Researcher: The target is an integrase DNA-binding domain-containing protein from Candidatus Competibacteraceae.

Target sequence: MALTDSAIKSFRNSTPSTVKLADEKGLFLLITASGAKLWRARYRFANREQLLALGAYPGVSLEEARLRRDEIRRQAAAVIDRLPIEALTCQQ

Starting minibinder: QLAYYKLSPEEKKKLFAEFEEMLKKAINGSPSEKFSVLFSIIIQAVAAGVTKKELKEYAKSPSIKKLLEARKDKKENFYAEFLEQIDDMENQ

Predicted structure:
């Protein structure tokens, strides 16, 4: 299920641990015990799943976080397409 | 997963020079443009086998630090954002 601004604004983390609110396509919001709301995105690069900070809510809005999630996926794919001709050295 | 792209020291130096130019173009950009540039640097560094330590040393170098702190204000800290994204980088 996709997040909404109302869901984000109404959520209260009353626990001592960080809570995760998931959006789509690897985007989620971490809400810390202190109440900080931190965007994270998962993406795949070189057959590994990576995690990246996208900024803090509300300074980075839900719409902006989604744009950043899409941008990191696009850039990761573009870098992979470049690498076979410039720097690929298979090493152990 | 077993093999990374490997760049010579000279190729890494060229890559870091390209990063500096990208940062110069972005320092007066929107928050979205700054995010995009920082991620582009991170993903290229990962692809090139640049370690977290190497990239952090680059970011903290006097010229880069001065560049990223040139427009320091209360609502954003481009230098701190760069360091945060490096910390999220795959450990190597």
């Amino acid at each position: 299920m996709a997040l909404t601004d109302s869901a984000i604004k109404s959520f209260r983390n009353s626990t001592p641990s960080t809570v995760k609110l998931a959006d789509e396509k690897g985007l989620f919001l971490l809400i810390t015990a202190s109440g900080a709301k931190l965007w994270r995105a998962r993406y795949r690069f070189a057959n590994r799943e990576q995690l990246l900070a996208l900024g803090a809510y509300p300074g980075v809005s839900l719409e902006e976080a989604r744009l950043r999630r899409d941008e990191i996926r696009r850039q990761a794919a573009a870098v992979i397409d470049r690498l076979p001709i410039e720097a690929l050295t298979c090493q152990q | 997963q077993l093999a990374y792209y490997k760049l010579s020291p000279e190729e890494k130096k060229k890559l870091f020079a390209e990063f500096e130019e990208m940062l110069k173009k972005a320092i007066n950009g929107s928050p979205s443009e700054k995010f995009s540039v920082l991620f582009s640097i991170i993903i290229q560094a990962v692809a090139a086998g640049v370690t977290k330590k190497e990239l952090k040393e680059y970011a903290k170098s006097p010229s880069i630090k001065k560049l990223l702190e040139a427009r320091k204000d209360k609502k954003e800290n481009f230098y701190a954002e760069f360091l945060e994204q490096i910390d999220d980088m795959e450990n190597q």

Modeller: All structures and binding outcomes here are computed, and none is measured.

Researcher: The first step puts isoleucine in place of the binder's Tyr5, which rests on target Leu83 and Leu88, and aspartate in place of Gln44, which meets target Val79. How does that change affinity?

Modeller: It is predicted to stay about level, so the starting design remains the incumbent. The binder shifts, Ile5 reaches target Ala87 and Leu88, and Asp44 forms a salt bridge with target Arg82. Losses elsewhere may offset these gains.

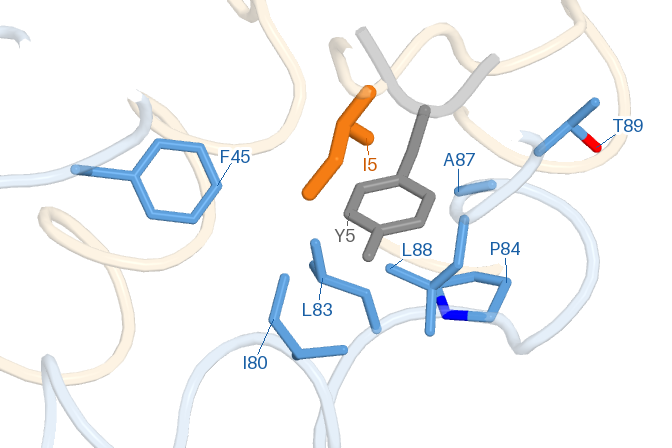
Isoleucine in place of Tyr5 near target Leu83, Ala87 and Leu88, with the old side chain gray, the new one orange and target residues blue. The close-ups each come from a single predicted structure, whose polar contacts are dashed; the text counts only contacts that most of the models share.

Researcher: Binder Phe35 nestles among target Leu52, Leu54, Arg68 and Ile72. How does aspartate look there?

Modeller: Very poor: predicted binding deteriorates sharply, and no reliable placement emerges. A short, charged side chain probably cannot replace a ring on this largely hydrophobic patch.

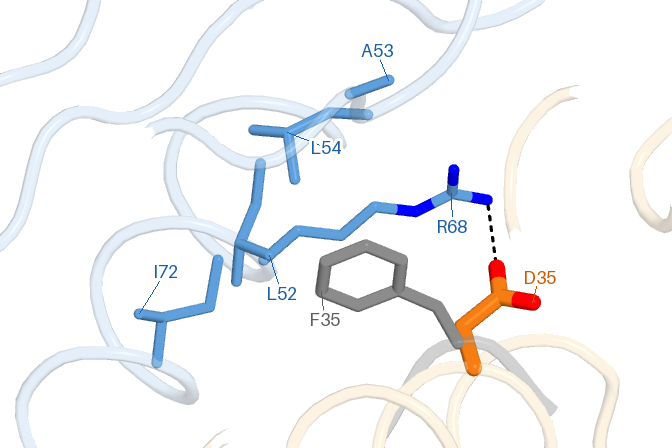
Aspartate in place of Phe35, with target Leu52, Leu54, Arg68 and Ile72.

Researcher: Is glutamine in place of Ala3, which grazes target Thr89 and Gln91, an upgrade when paired with isoleucine in place of Tyr5?

Modeller: No, a predicted downgrade. Neither new residue keeps a lasting contact. Losing the tyrosine's hydrophobic contacts may matter, though Ile5 is tolerated alongside Asp44.

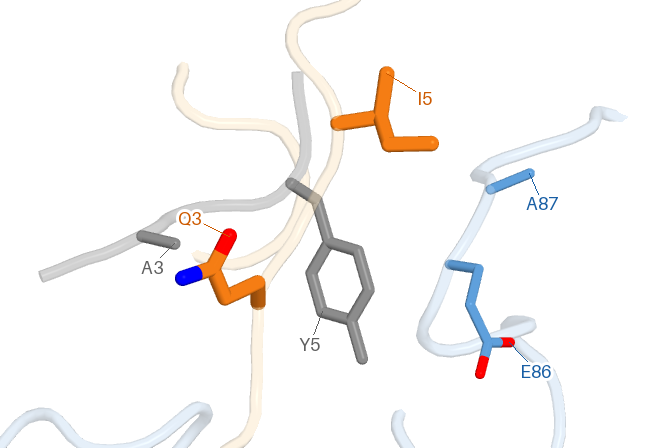
Gln3 and Ile5 in place of Ala3 and Tyr5, near target Glu86 and Ala87.

Researcher: Binder Phe39 lies against target Tyr43, Leu52, Ile72 and Gln75. What does glutamate there do to affinity?

Modeller: It lowers it, by the prediction. In a shifted pose, Glu39 keeps Leu52 and Ile72 and pairs with target Arg68. The salt bridge apparently cannot repay the loss of the ring's nonpolar surface.

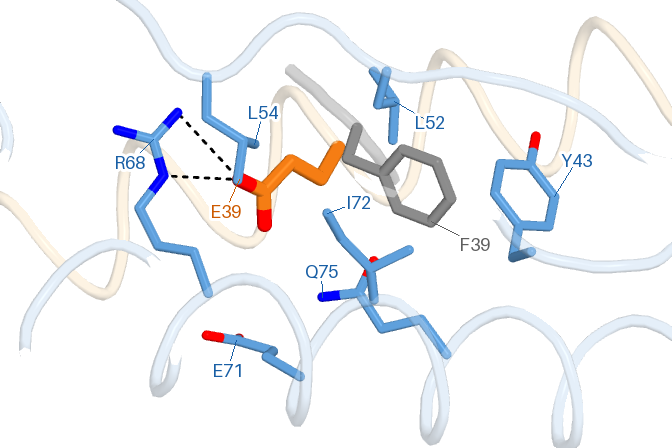
Glutamate in place of Phe39, with target Tyr43, Leu52, Arg68 and Ile72.

Researcher: How about methionine in place of Leu2, which has no stable contact, with phenylalanine in place of the lightly touching Ala3?

Modeller: Unremarkable, with modelled binding about unchanged. Met2 stays free and Phe3 only brushes target Ala87 and Gln91. Extra bulk presumably adds little when it stays exposed.

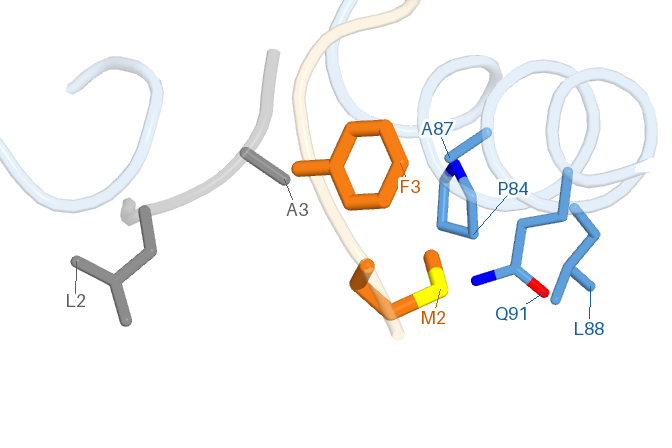
Met2 and Phe3 in place of Leu2 and Ala3, near target Ala87 and Gln91.

Researcher: Gln85, in the binder's fifth helix, just reaches target Leu52. Is methionine in its place an upgrade?

Modeller: Yes, a predicted upgrade, and it becomes the incumbent. Met85 settles against Leu52, as does binder Asp88. A flexible nonpolar side chain likely suits that leucine better than an amide does.

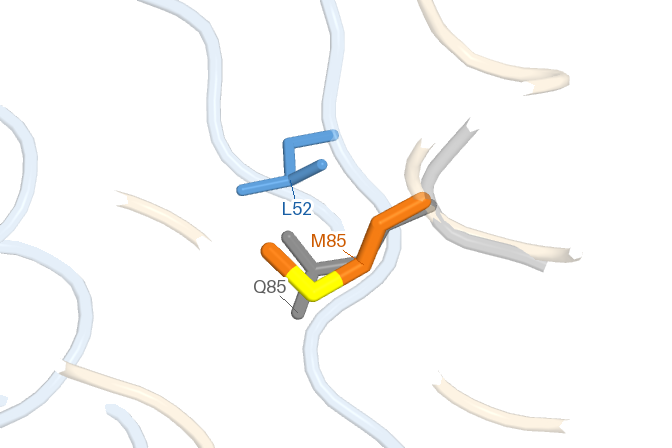
Methionine in place of Gln85, with target Leu52.

Researcher: Next come alanine in place of the still unengaged Leu2 and tryptophan in place of Phe35, on its hydrophobic patch. How does affinity change?

Modeller: It probably changes little, and the incumbent stays. Ala2 skims target Arg48. The binder moves, leaving Trp35 against only target Arg68, while binder Phe39 picks up target Leu54. That rearrangement may compensate.

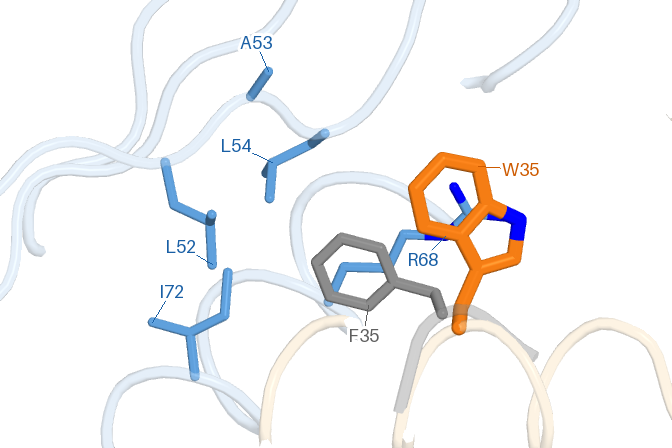
Tryptophan in place of Phe35, with target Leu52, Leu54, Arg68 and Ile72.

Researcher: Binder Tyr5 now rests on target Pro84, while Asp88 touches target Leu52 and hydrogen-bonds to the backbone of Ala53. How does phenylalanine in place of Tyr5 look, with isoleucine in place of Asp88?

Modeller: Very poor; computed binding falls steeply, without a trustworthy pose. Both mutations remove polar groups, but this step cannot divide the blame.

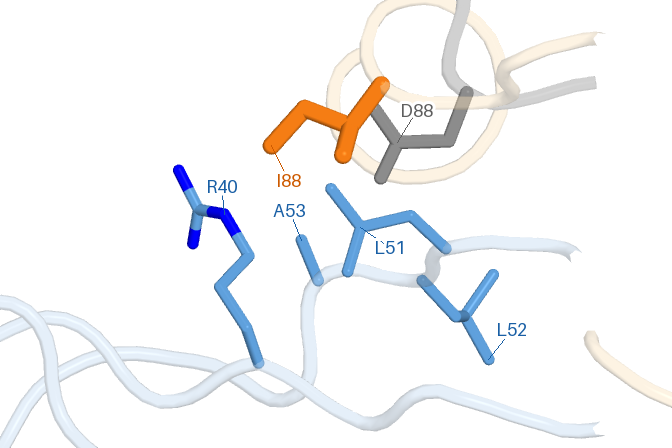
Isoleucine in place of Asp88, with target Arg40, Leu51, Leu52 and Ala53.

Researcher: Is valine in place of Tyr4, which lies on target Pro84 and Ala87, an upgrade together with glutamate in place of Phe35, beside the target's leucines?

Modeller: No, a large predicted downgrade, with the binder's position left uncertain. Given the aspartate result, I suspect the charge at position 35, although Val4 may contribute.

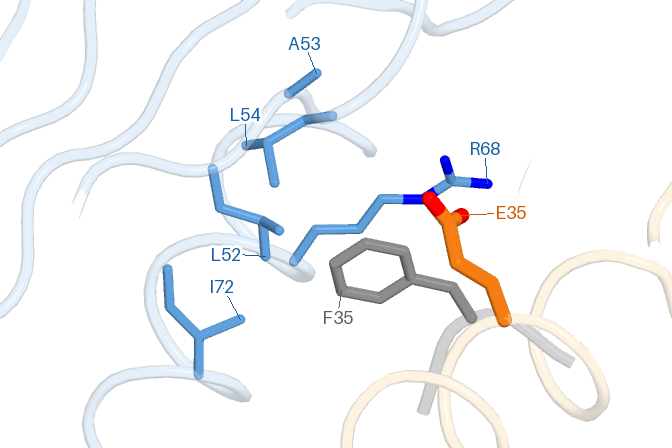
Glutamate in place of Phe35, laid onto the earlier pose near target Leu52, Leu54, Arg68 and Ile72.

Researcher: Consider arginine in place of Tyr5, by target Pro84, and glycine in place of Ala47, which now grazes target Phe45, Val79 and Leu83. How does affinity respond?

Modeller: It is expected to drop. Arg5 finds no steady partner, Gly47 still grazes Phe45 and Leu83, and the shifted binder loses the contact between its Met85 and target Leu52. Glycine may also loosen the binder's second helix.

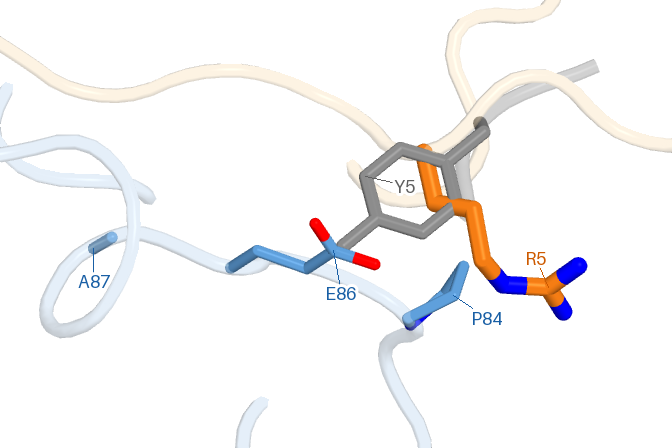
Arginine in place of Tyr5, near target Pro84, Glu86 and Ala87.

Researcher: How does isoleucine in place of Asp88 look alone, given the aspartate's contacts with target Leu52 and Ala53?

Modeller: Poor; predicted binding weakens. Ile88 lies against target Arg40, Leu51, Leu52 and Ala53, and binder Glu84 gains a salt bridge to Arg40. But isoleucine's side chain cannot hydrogen-bond to the Ala53 backbone, which may matter more.

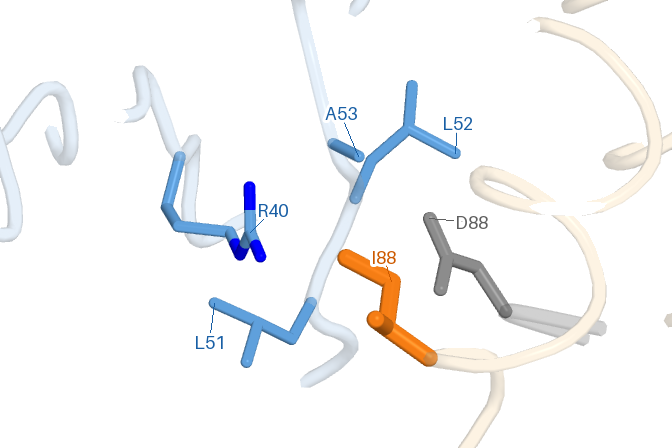
Isoleucine in place of Asp88, beside target Arg40, Leu51, Leu52 and Ala53.

Researcher: Binder Tyr4 and Tyr5 both touch target Pro84. Is leucine in place of Tyr4 with arginine in place of Tyr5 an upgrade?

Modeller: No, more of a sidegrade in the prediction, so it is not kept. Leu4 brushes target Ala87 and Arg5 has no lasting contact. Neither ring seems essential here, which casts some suspicion on Gly47 in the earlier pairing.

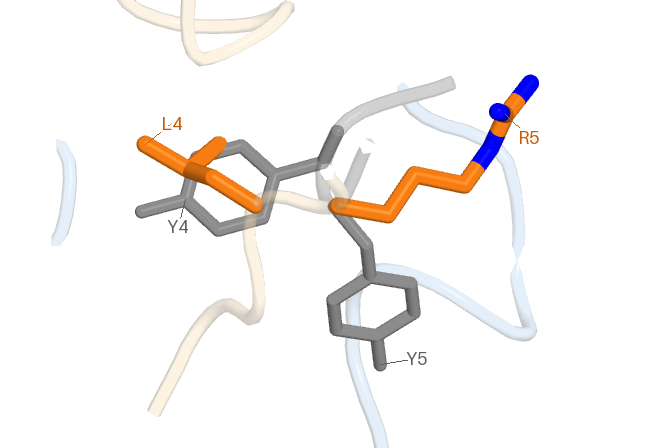
Leu4 and Arg5 in place of Tyr4 and Tyr5, with no target residue near enough to draw.

Researcher: Now leucine in place of Tyr4, by target Pro84 and Ala87, comes with glycine in place of Lys25, which has no steady target contact. How does that change affinity?

Modeller: It probably raises it, and both mutations enter the incumbent. The pose shifts: Leu4 meets target Phe45 and Ile80, and binder Leu2 reaches Phe45 and Arg48, though Met85 and Asp88 let go of target Leu52. Gly25 stays off the interface. The new hydrophobic contacts may help, but neither mutation earns the credit alone.

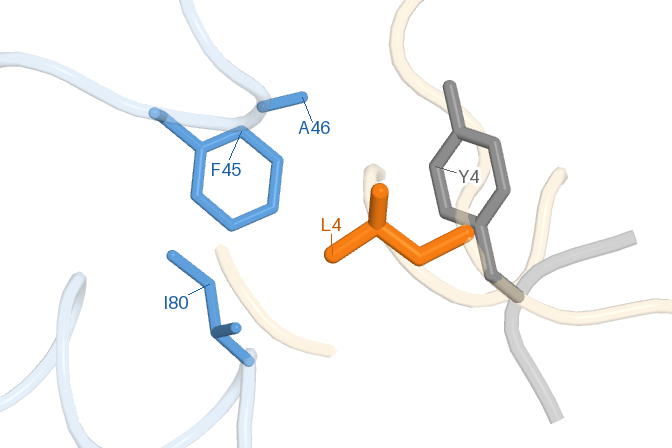
Leucine in place of Tyr4, with target Phe45, Ala46 and Ile80.

Researcher: Binder Lys14 touches target Ile85, and binder Ile43 touches target Phe45. How does valine in place of Lys14 look, with leucine in place of Ile43?

Modeller: Very poor; modelled binding collapses, leaving no dependable pose to explain why. Valine is less comfortable in a helix than lysine, so it might unsettle the binder's first helix.

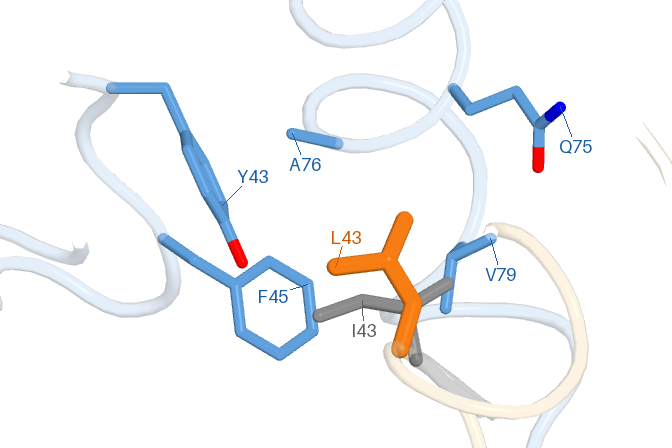
Leucine in place of Ile43, with target Tyr43, Phe45, Gln75, Ala76 and Val79.

Researcher: Binder Phe35 currently sits on target Leu54, Arg68 and Ile72. Is tryptophan alone an upgrade there?

Modeller: No, a large predicted downgrade. Trp35 keeps those neighbours and adds target Glu71, while binder Tyr5 loses hydrogen bonds to the backbone of target Val79 and Arg82. The local contacts don't explain the drop. Since tryptophan is tolerated in the earlier design, its effect seems to depend on context.

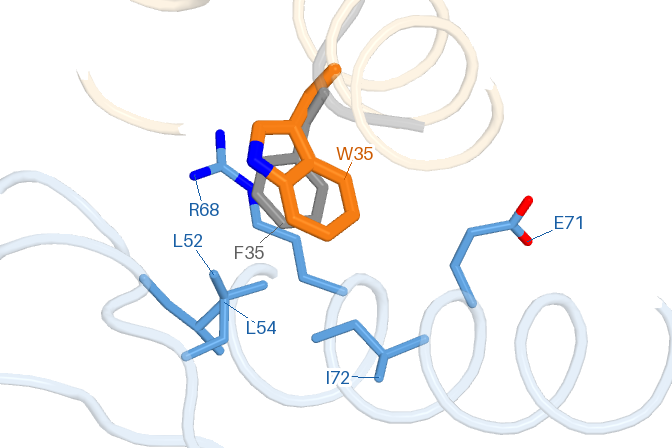
Tryptophan in place of Phe35, with target Leu54, Arg68, Glu71 and Ile72.

Researcher: Take leucine in place of Ile43, by target Phe45, with leucine in place of Glu81, which has no stable contact. What happens to affinity?

Modeller: It is predicted to rise, and both mutations are kept. As the binder shifts, Leu43 fits among target Tyr43, Phe45, Gln75, Ala76 and Val79, and Leu81 covers target Ala53 and Leu54. Binder Met85 regains target Leu52, and binder Glu76 pairs with target Arg68. Broader hydrophobic coverage is the likely reason, though Leu43 fares badly alongside Val14 and neither leucine is tested alone.

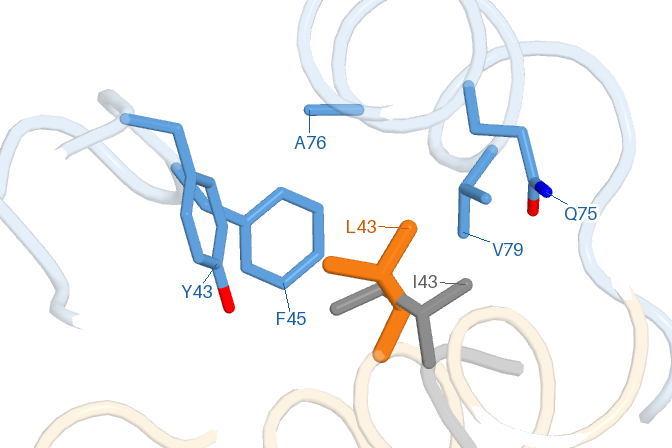
Leucine in place of Ile43, among target Tyr43, Phe45, Gln75, Ala76 and Val79.

Researcher: Which design is best overall?

Modeller: That one, carrying Leu4, Gly25, Leu43, Leu81 and Met85. Its predicted binding is far better than the starting design's, and its interface is modelled with confidence.

Final sequence: QLALYKLSPEEKKKLFAEFEEMLKGAINGSPSEKFSVLFSIILQAVAAGVTKKELKEYAKSPSIKKLLEARKDKKENFYALFLEMIDDMENQ

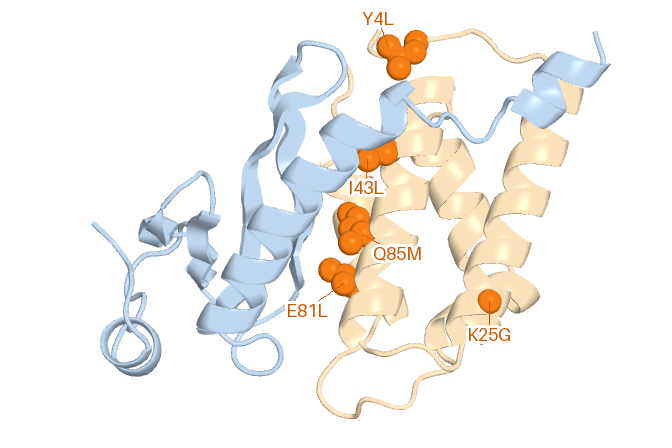
The final complex, with the target pale blue, the binder pale orange and side chains that differ from the start as orange spheres.

Researcher: What does this target want from a binder?

Modeller: The predictions favor a hydrophobic face on the binder's second helix: phenylalanines at 35 and 39 over the patch around target Leu52 and Ile72, with Leu43, Val46 and Ala47 around target Phe45. They also favor nonpolar side chains on the fifth helix, namely Met85 against target Leu52 and, with Leu43 present, Leu81 against target Ala53 and Leu54.

Polar partners border this core in the best model. Binder Ser36 hydrogen-bonds to target Glu71 and Gln75, Glu76 pairs with target Arg68, and Glu84 and Asp88 pair with target Arg40, with Asp88 also holding the Ala53 backbone. The binder's N-terminal loop seems more forgiving, though its contacts vary with the pose.

The predictions argue against acidic residues at binder positions 35 and 39, against relying on tryptophan at 35, and against trading Asp88 for isoleucine, even when such swaps bring new contacts.